The target is a DUF1127 domain-containing protein from Tropicimonas.

Target sequence: MAMNDVALGTLPGVSPLRTLRANFADWRRRRAIFWQTYRELDSMSDRELADLRMCRADFYYLAKCKAEAAV

Starting nanobody, numbered sequentially along its chain: QVQLVESGGGVVQAGGSLRLSCAASGSTFSIFRMAWYRQAPGNVRRLVAAISSSGSNTNYEDSVRGRFTISRDNAENTVSLQMNSLKPEDTAIYYCNVFSENLSRGRLQFSWGQGTQVTVSS

Structure prediction before any mutation:
Amino acid sequence: MAMNDVALGTLPGVSPLRTLRANFADWRRRRAIFWQTYRELDSMSDRELADLRMCRADFYYLAKCKAEAAV
Amino acid sequence: QVQLVESGGGVVQAGGSLRLSCAASGSTFSIFRMAWYRQAPGNVRRLVAAISSSGSNTNYEDSVRGRFTISRDNAENTVSLQMNSLKPEDTAIYYCNVFSENLSRGRLQFSWGQGTQVTVSS
Repeated sequence: MAMNDVALGTLPGVSPLRTLRANFADWRRRRAIFWQTYRELDSMSDRELADLRMCRADFYYLAKCKAEAAV
Repeated sequence: QVQLVESGGGVVQAGGSLRLSCAASGSTFSIFRMAWYRQAPGNVRRLVAAISSSGSNTNYEDSVRGRFTISRDNAENTVSLQMNSLKPEDTAIYYCNVFSENLSRGRLQFSWGQGTQVTVSS
């Protein structure tokens, strides 16, 4: 009986709930950066994209790369 | 401004290897993706390989998959392309490309190097 509370995760470190909140916060931040980046890319004119040698087919991947660079 | 310097091009026999290197310099940017493109005479510039800044996503043109390896040096803002089993079809000007953000203005930038010639003789 005395072992249940002590043995079952009263030890210090990372709590499962704090880890889940941190993971969700990271996911929300990366998702926001993805869509912000995608909208910025999508607002470029066809002339601007041609000058940069970009195509709209790359936008998803580019936004993904920027979102992944975010901590 | 991001400035890009490619190096490592040259002439090599079929079956040989080359390693291209591209260093990004400047003090006010954050890089999200680095890539190599190539352009053969009379053709459009095409993606060869790309790597995300984390290194977790790589992408290769089908014709180079298994022969070329893109890599990134996390200390030096350098991207490299190891090219093995080279074929005459790989002859082209190779361009370094960087997708970044100017930190002082927050604007997305898509920057190109000057290019380095790779010639594969049969």

Every structure here, and every gain, loss or tie, is a computational estimate rather than a measurement.

## Positions 53 and 56

In the binder's CDR2, Ser53 grazes the target's Ala69 and Ser56 hydrogen-bonds to Glu68. Does editing serine 53 to arginine and serine 56 to alanine enhance predicted binding?

No, it reduces it, and the starting design remains the incumbent, the best so far. No reliable pose emerges. Alanine cannot make the hydrogen bond, but the bulky arginine could also be responsible.

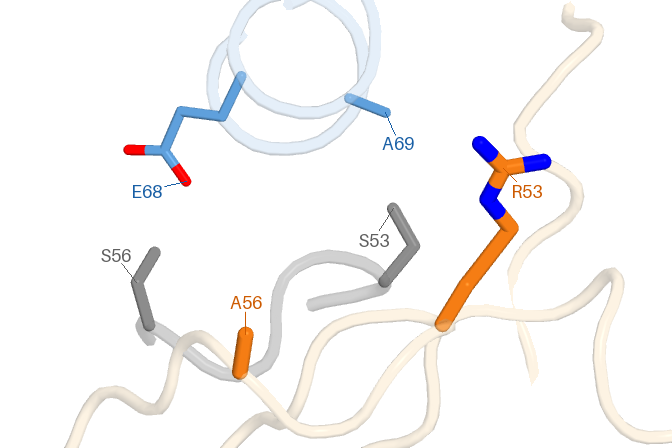
Serine 53 to arginine and serine 56 to alanine near the target's Glu68 and Ala69, with old side chains gray, new ones orange and target residues blue. These views use one predicted model apiece and draw its polar contacts as dashes; the discussion ignores those that don't recur across predictions.

## Position 101

Glu101, in the binder's CDR3, forms a salt bridge with the target's Lys66. Is editing glutamate 101 to serine expected to outperform the incumbent?

No, it underperforms, and its placement is uncertain. Short, uncharged serine probably cannot replace the charge pairing.

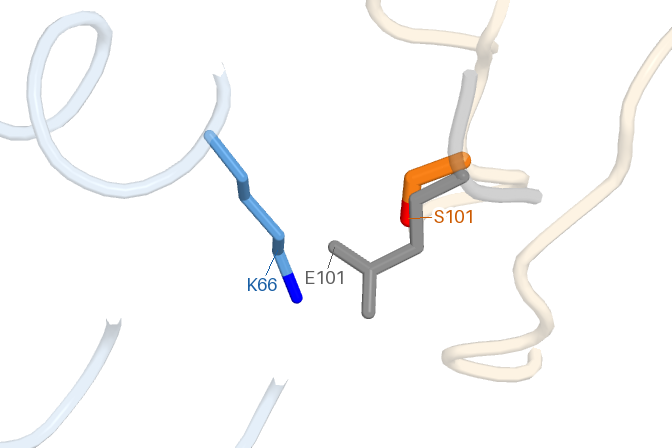
Glutamate 101 to serine, laid onto the incumbent's pose beside the target's Lys66.

## Positions 50 and 57

In the binder's CDR2, Ala50 barely reaches the target's Tyr61, and Asn57 hydrogen-bonds to Glu68. Is the effect of alanine 50 to arginine with asparagine 57 to leucine on predicted affinity positive, negative or null?

Strongly positive, and this variant becomes the incumbent. Arg50 forms a salt bridge with the target's Asp58 and rests against Tyr61. Leu57 gives up the Glu68 bond but packs on Tyr61, Lys64 and Cys65, and its backbone hydrogen-bonds to Tyr61. Both charge pairing and added burial along this helix may contribute.

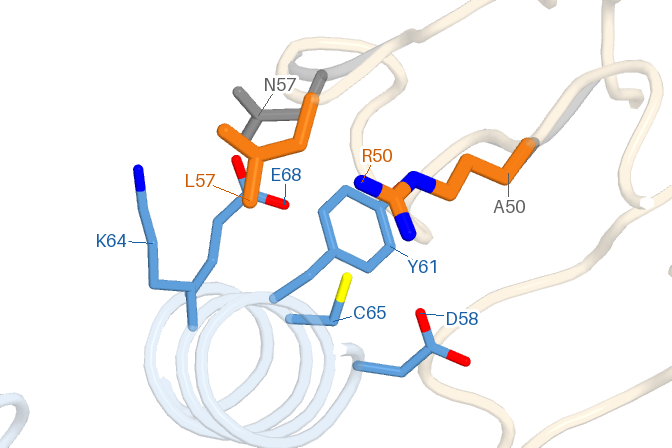
Alanine 50 to arginine and asparagine 57 to leucine, with the target's Asp58, Tyr61, Lys64, Cys65 and Glu68.

## Position 110

The binder's CDR3 residue Phe110 lies against the target's Leu41, Leu52, Met54 and Leu62. Does editing phenylalanine 110 to glutamine leave less predicted affinity than the incumbent has?

Yes, far less, with no dependable pose. A polar amide is probably a poor substitute for an aromatic ring on so hydrophobic a patch.

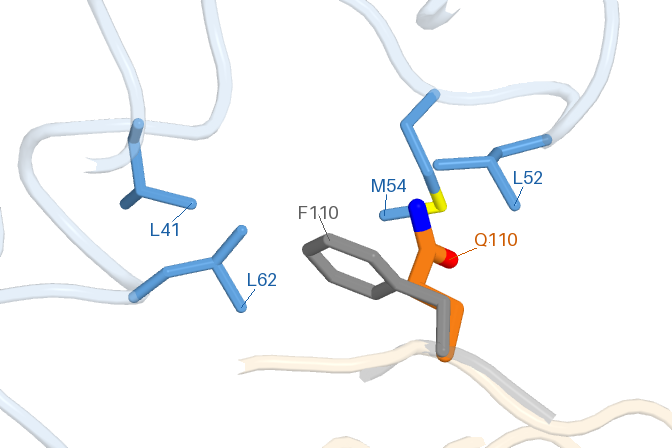
Phenylalanine 110 to glutamine, laid onto the incumbent's pose near the target's Leu41, Leu52, Met54 and Leu62.

## Positions 50 and 108

The binder's Arg50 engages the target's Asp58 and Tyr61, while Leu108 in CDR3 packs against Glu40, Leu41 and Lys66. Do arginine 50 to lysine and leucine 108 to phenylalanine enhance modelled binding?

No, they reduce it sharply. The pose shifts, Lys50 finds no lasting contact, and Phe108 keeps only Lys66. Lysine's shorter reach or the ring's bulk could be the cause.

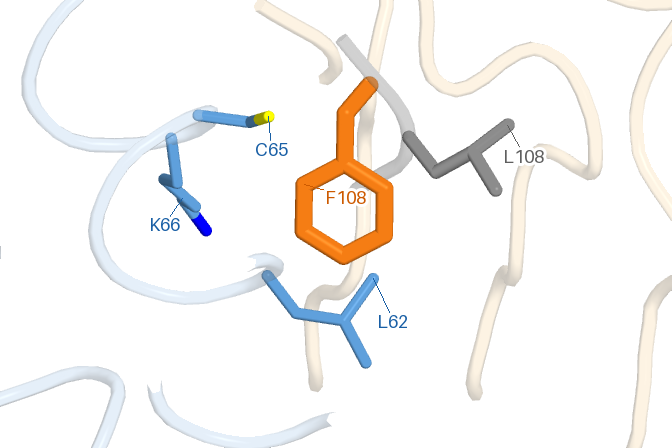
Leucine 108 to phenylalanine near the target's Leu62, Cys65 and Lys66, with the old binder laid onto the new pose.

## Positions 32 and 57

Phe32, in the binder's CDR1, covers the target's Cys65, Lys66 and Ala69, and Leu57 sits on Tyr61, Lys64 and Cys65. Is phenylalanine 32 to tyrosine with leucine 57 to threonine predicted to outperform the incumbent?

No, it falls far short. Tyr32 keeps Lys66 and Ala69, while Thr57 only brushes Tyr61. Neither covers Cys65, so lost packing is a plausible cause.

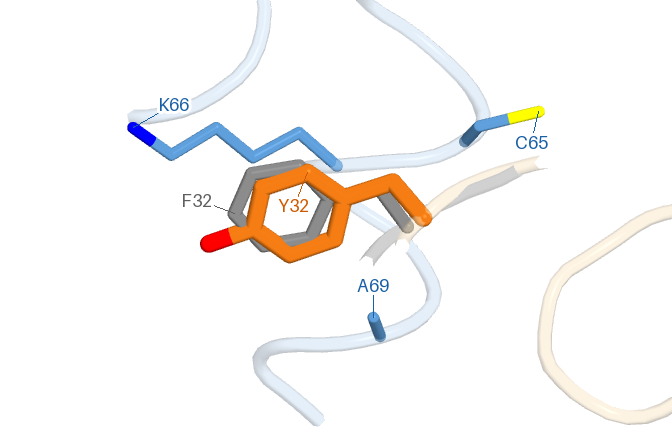
Phenylalanine 32 to tyrosine, with the target's Cys65, Lys66 and Ala69.

## Position 110 again

The binder's Phe110 rests on the target's Leu41, Leu52, Met54 and Leu62. Is the computed effect of phenylalanine 110 to tryptophan on affinity positive, negative or null?

Positive, and this variant is the new incumbent. Trp110 loses Leu41 but keeps the other hydrophobic partners and hydrogen-bonds to the backbone of the target's Leu52 and Arg53. The indole probably suits this spot by combining a broad nonpolar face with a hydrogen-bond donor.

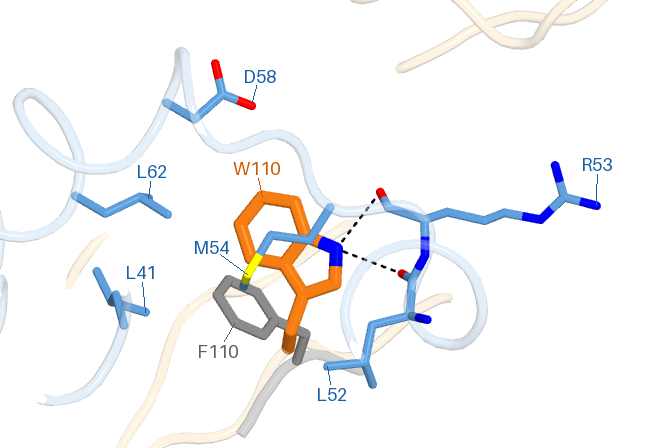
Phenylalanine 110 to tryptophan, with the target's Leu41, Leu52, Arg53, Met54 and Leu62.

## Position 108

The binder's Leu108 touches the target's Glu40, Leu41 and Lys66. Does editing leucine 108 to tyrosine leave less predicted affinity?

Yes, much less. Tyr108 packs against and hydrogen-bonds to Thr37, Glu40 and Lys66, and the binder's Ser52 gains contact with Cys65, so the new contacts hardly explain the drop. One clue is that tyrosine, like phenylalanine earlier, loses Leu41, which may matter more than exposed hydrogen bonds.

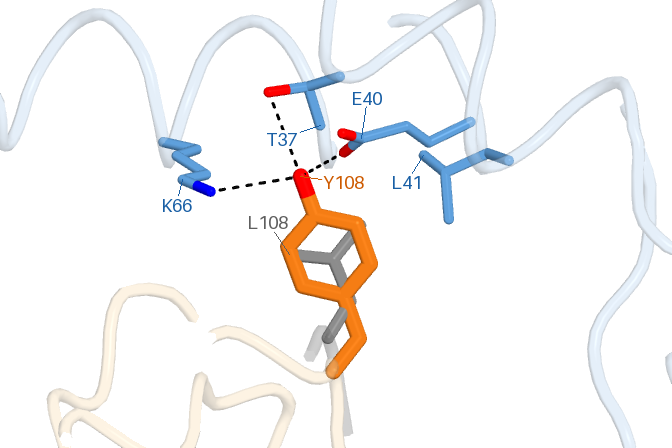
Leucine 108 to tyrosine, with the target's Thr37, Glu40, Leu41 and Lys66.

## Positions 50 and 57 again

In this incumbent, the binder's Arg50 leans on the target's Tyr61, and Leu57 contacts Tyr61, Lys64 and Cys65. Do arginine 50 to alanine and leucine 57 to serine enhance predicted binding?

No, they greatly reduce it, and the binder cannot be placed with confidence. Both side chains around Tyr61 shrink at once, so their shares of the loss are unclear.

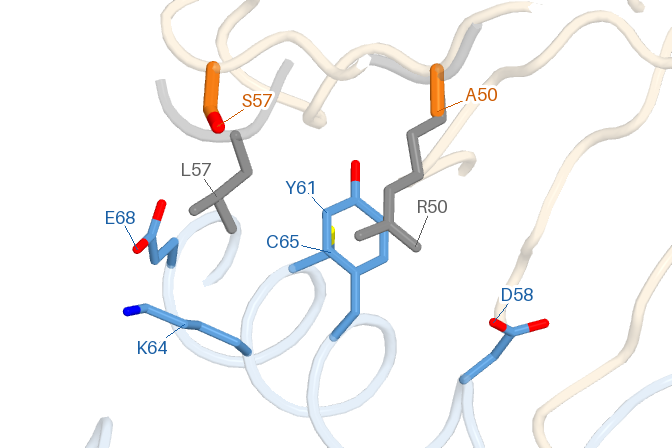
Arginine 50 to alanine and leucine 57 to serine, laid onto the incumbent's pose near the target's Asp58, Tyr61, Lys64 and Cys65.

## Position 57

The binder's Leu57 packs on the target's Tyr61, Lys64 and Cys65, with a backbone hydrogen bond to Tyr61. Is leucine 57 to isoleucine expected to outperform the incumbent?

No, it underperforms. Ile57 only skims Tyr61 and Lys64 and loses that bond, although the binder's Ser53 gains one to the backbone of Cys65. Isoleucine, like threonine, branches next to the backbone, a shape that may fit badly here.

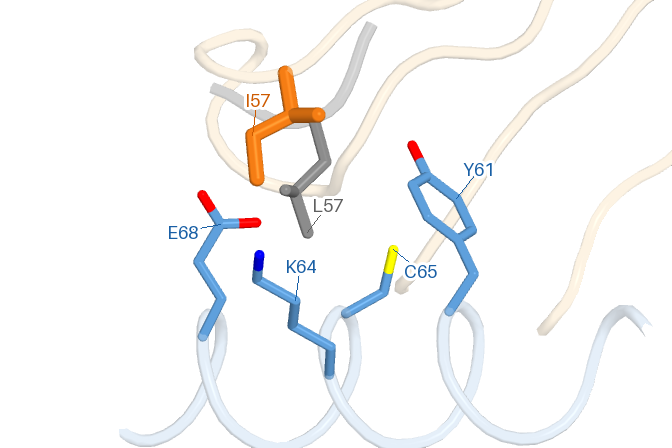
Leucine 57 to isoleucine, with the target's Tyr61, Lys64, Cys65 and Glu68.

## Position 33

Arg33, in the binder's CDR1, lies along the target's Tyr61, Leu62 and Cys65. Is the effect of arginine 33 to proline on modelled affinity positive, negative or null?

Strongly negative, with no trustworthy pose. Proline probably lacks the reach for this surface and may also distort the binder's backbone.

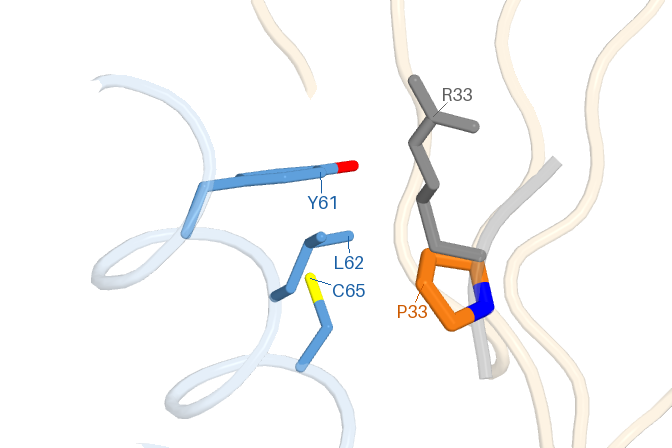
Arginine 33 to proline, with the target's Tyr61, Leu62 and Cys65.

## Positions 56 and 59

In the binder's CDR2, Ser56 hydrogen-bonds to the target's Glu68, and Asn59 grazes Tyr61. Do serine 56 to glycine and asparagine 59 to tyrosine leave less predicted affinity?

Yes, they do. Neither new residue holds a contact, and the binder's Leu57 slips off Cys65. Glycine may loosen the loop, though the tyrosine could share responsibility.

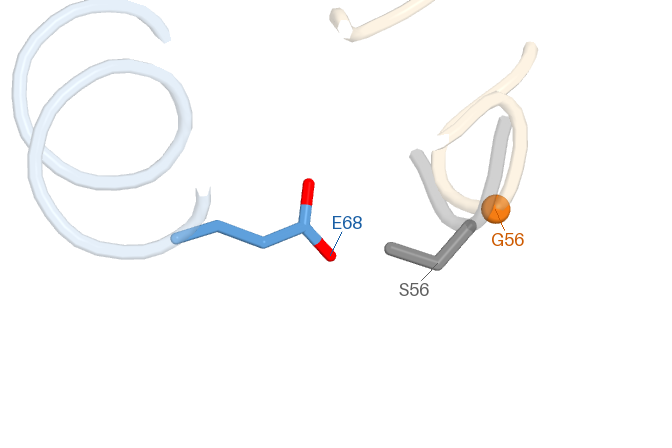
Serine 56 to glycine, beside the target's Glu68.

## Positions 50 and 56

The binder's Arg50 rests on the target's Tyr61, and Ser56 bonds to Glu68. Do arginine 50 to serine and serine 56 to aspartate enhance computed binding?

No, they reduce it greatly. Ser50 hydrogen-bonds to Tyr61, but Asp56 has no stable partner. The binder's Leu57 also loses Cys65, and Trp110 loses its bond to the target's Arg53. Repulsion between Asp56 and Glu68 may compound the loss of arginine.

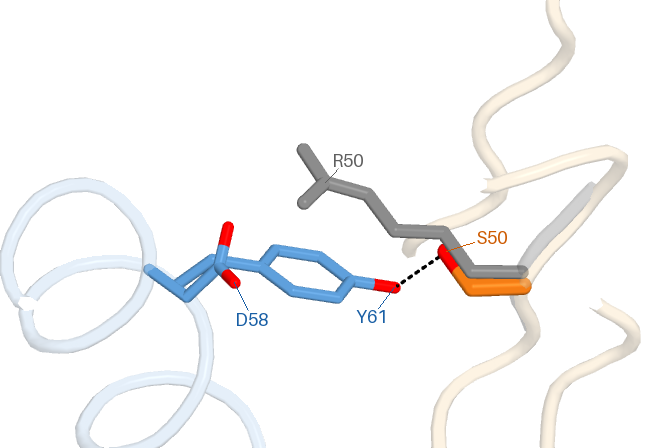
Arginine 50 to serine, with the target's Asp58 and Tyr61.

## Positions 33 and 101

The binder's Arg33 contacts the target's Tyr61, Leu62 and Cys65, while Glu101 pairs with Lys66. Is arginine 33 to isoleucine with glutamate 101 to glycine predicted to outperform the incumbent?

No, it does far worse and yields no convincing pose. Removing Glu101 was already costly on its own, so this says little about isoleucine.

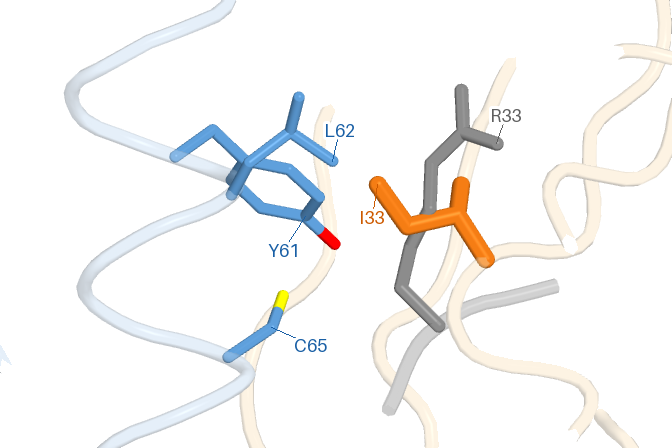
Arginine 33 to isoleucine, with the target's Tyr61, Leu62 and Cys65.

## Position 50

The binder's Arg50 packs against the target's Tyr61. Is the effect of arginine 50 to alanine alone on predicted affinity positive, negative or null?

Strongly negative. Ala50 makes no persistent contact. This isolates the arginine's importance, which probably comes from its reach across Tyr61 and its ability to pair with Asp58, although that salt bridge is not seen in every model.

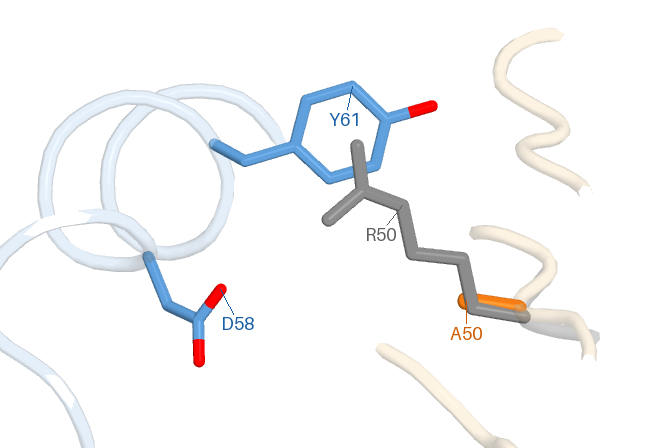
Arginine 50 to alanine, with the target's Asp58 and Tyr61.

## Positions 33 and 56

The binder's Arg33 lies on the target's Tyr61, Leu62 and Cys65, and Ser56 hydrogen-bonds to Glu68. Do arginine 33 to methionine and serine 56 to arginine leave less predicted affinity?

No, this variant holds more and becomes the incumbent. Met33 keeps Tyr61 and Cys65, Arg56 packs against Glu68 and forms a salt bridge with it, and the binder's Ser52 gains contact with Cys65. Methionine may preserve packing without burying a charge, while arginine complements the glutamate, but neither can be credited alone.

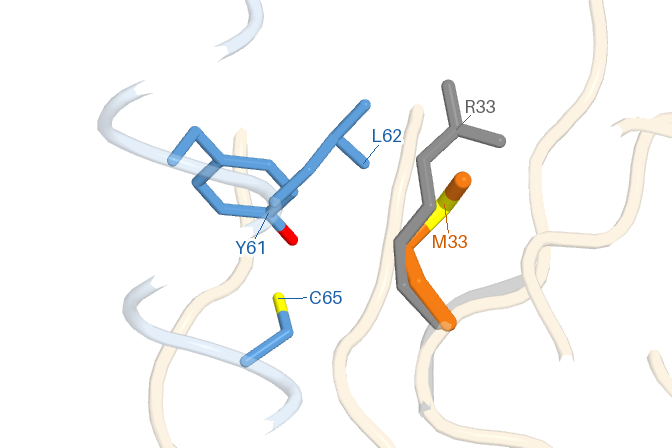
Arginine 33 to methionine, with the target's Tyr61, Leu62 and Cys65.

## Position 32

The binder's Phe32 covers the target's Cys65, Lys66 and Ala69. Does phenylalanine 32 to tyrosine enhance predicted binding?

No, it is essentially unaltered, and the incumbent stays. Tyr32 keeps the same partners. The binder's Met33 gains Leu62, while Ser52 and Ser54 lose hydrogen bonds to Glu68 and Arg56 stops packing on it. The tie suggests that Thr57 drove the earlier loss involving Tyr32, though the background differs.

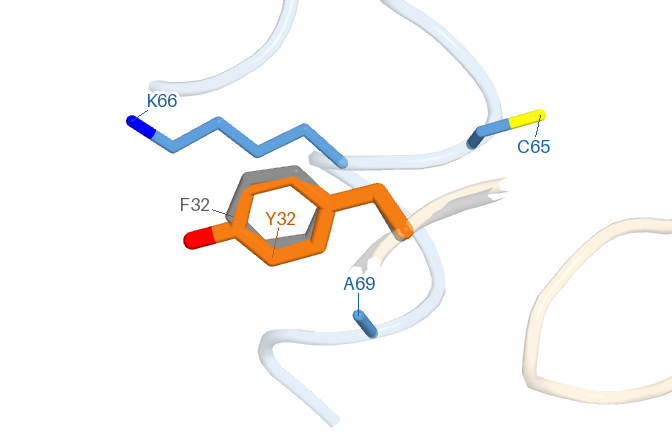
Phenylalanine 32 to tyrosine, with the target's Cys65, Lys66 and Ala69.

## Positions 57 and 102

The binder's Leu57 now touches the target's Tyr61, Lys64, Cys65 and Glu68, while Asn102 in CDR3 has no regular partner. Is leucine 57 to serine with asparagine 102 to aspartate expected to outperform the incumbent?

No, it is on par, and the incumbent stays. Ser57 keeps the packing and backbone bond with Tyr61 and hydrogen-bonds to Lys64 and Glu68, while Asp102 makes no steady contact. The binder's Ser54 gains packing on Glu68, but Arg56 loses its salt bridge. Polar bonds may make up for leucine's packing here.

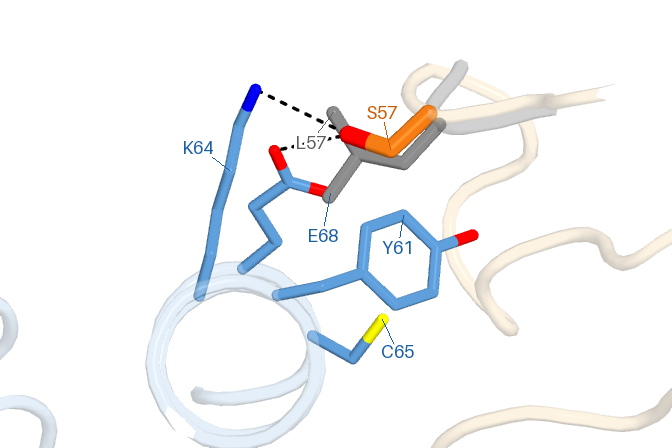
Leucine 57 to serine, with the target's Tyr61, Lys64, Cys65 and Glu68.

## What the target wants

The best design carries arginine 33 to methionine, alanine 50 to arginine, serine 56 to arginine, asparagine 57 to leucine and phenylalanine 110 to tryptophan. It is predicted to bind far better than the start, with a confidently modelled interface.

Final sequence: QVQLVESGGGVVQAGGSLRLSCAASGSTFSIFMMAWYRQAPGNVRRLVARISSSGRLTNYEDSVRGRFTISRDNAENTVSLQMNSLKPEDTAIYYCNVFSENLSRGRLQWSWGQGTQVTVSS

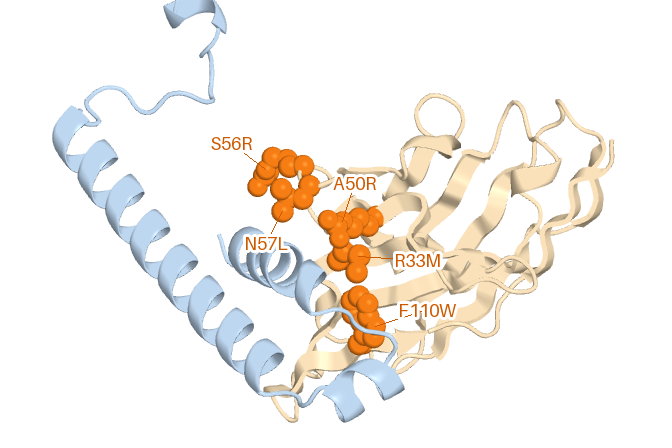
The final complex, with the target pale blue, the binder pale orange and side chains that differ from the start as orange spheres.

The predictions favor a binder that covers the target's hydrophobic surface and matches the charges around it. In CDR3, that means Trp110 against the target's Leu52, Met54 and Leu62, Leu108 against Leu41, and Glu101 paired with Lys66. The binder's Phe99 and framework residues Trp112 and Arg45 also make contact but are untested, and Arg45 sits near a like charge, the target's Arg53.

In CDR2, they favor Arg50 reaching the target's Asp58 and Tyr61, and leucine at 57, where serine ties in one paired variant. Arg56 facing Glu68 is favored together with a long, flexible Met33 in CDR1, and position 32 accepts phenylalanine or tyrosine.

They disfavor replacing Arg50 or Glu101 with small residues, proline at 33, isoleucine or probably threonine at 57, aromatic rings at 108 and glutamine at 110. Alanine, glycine and aspartate at 56 also look unpromising, though each appears only alongside another edit.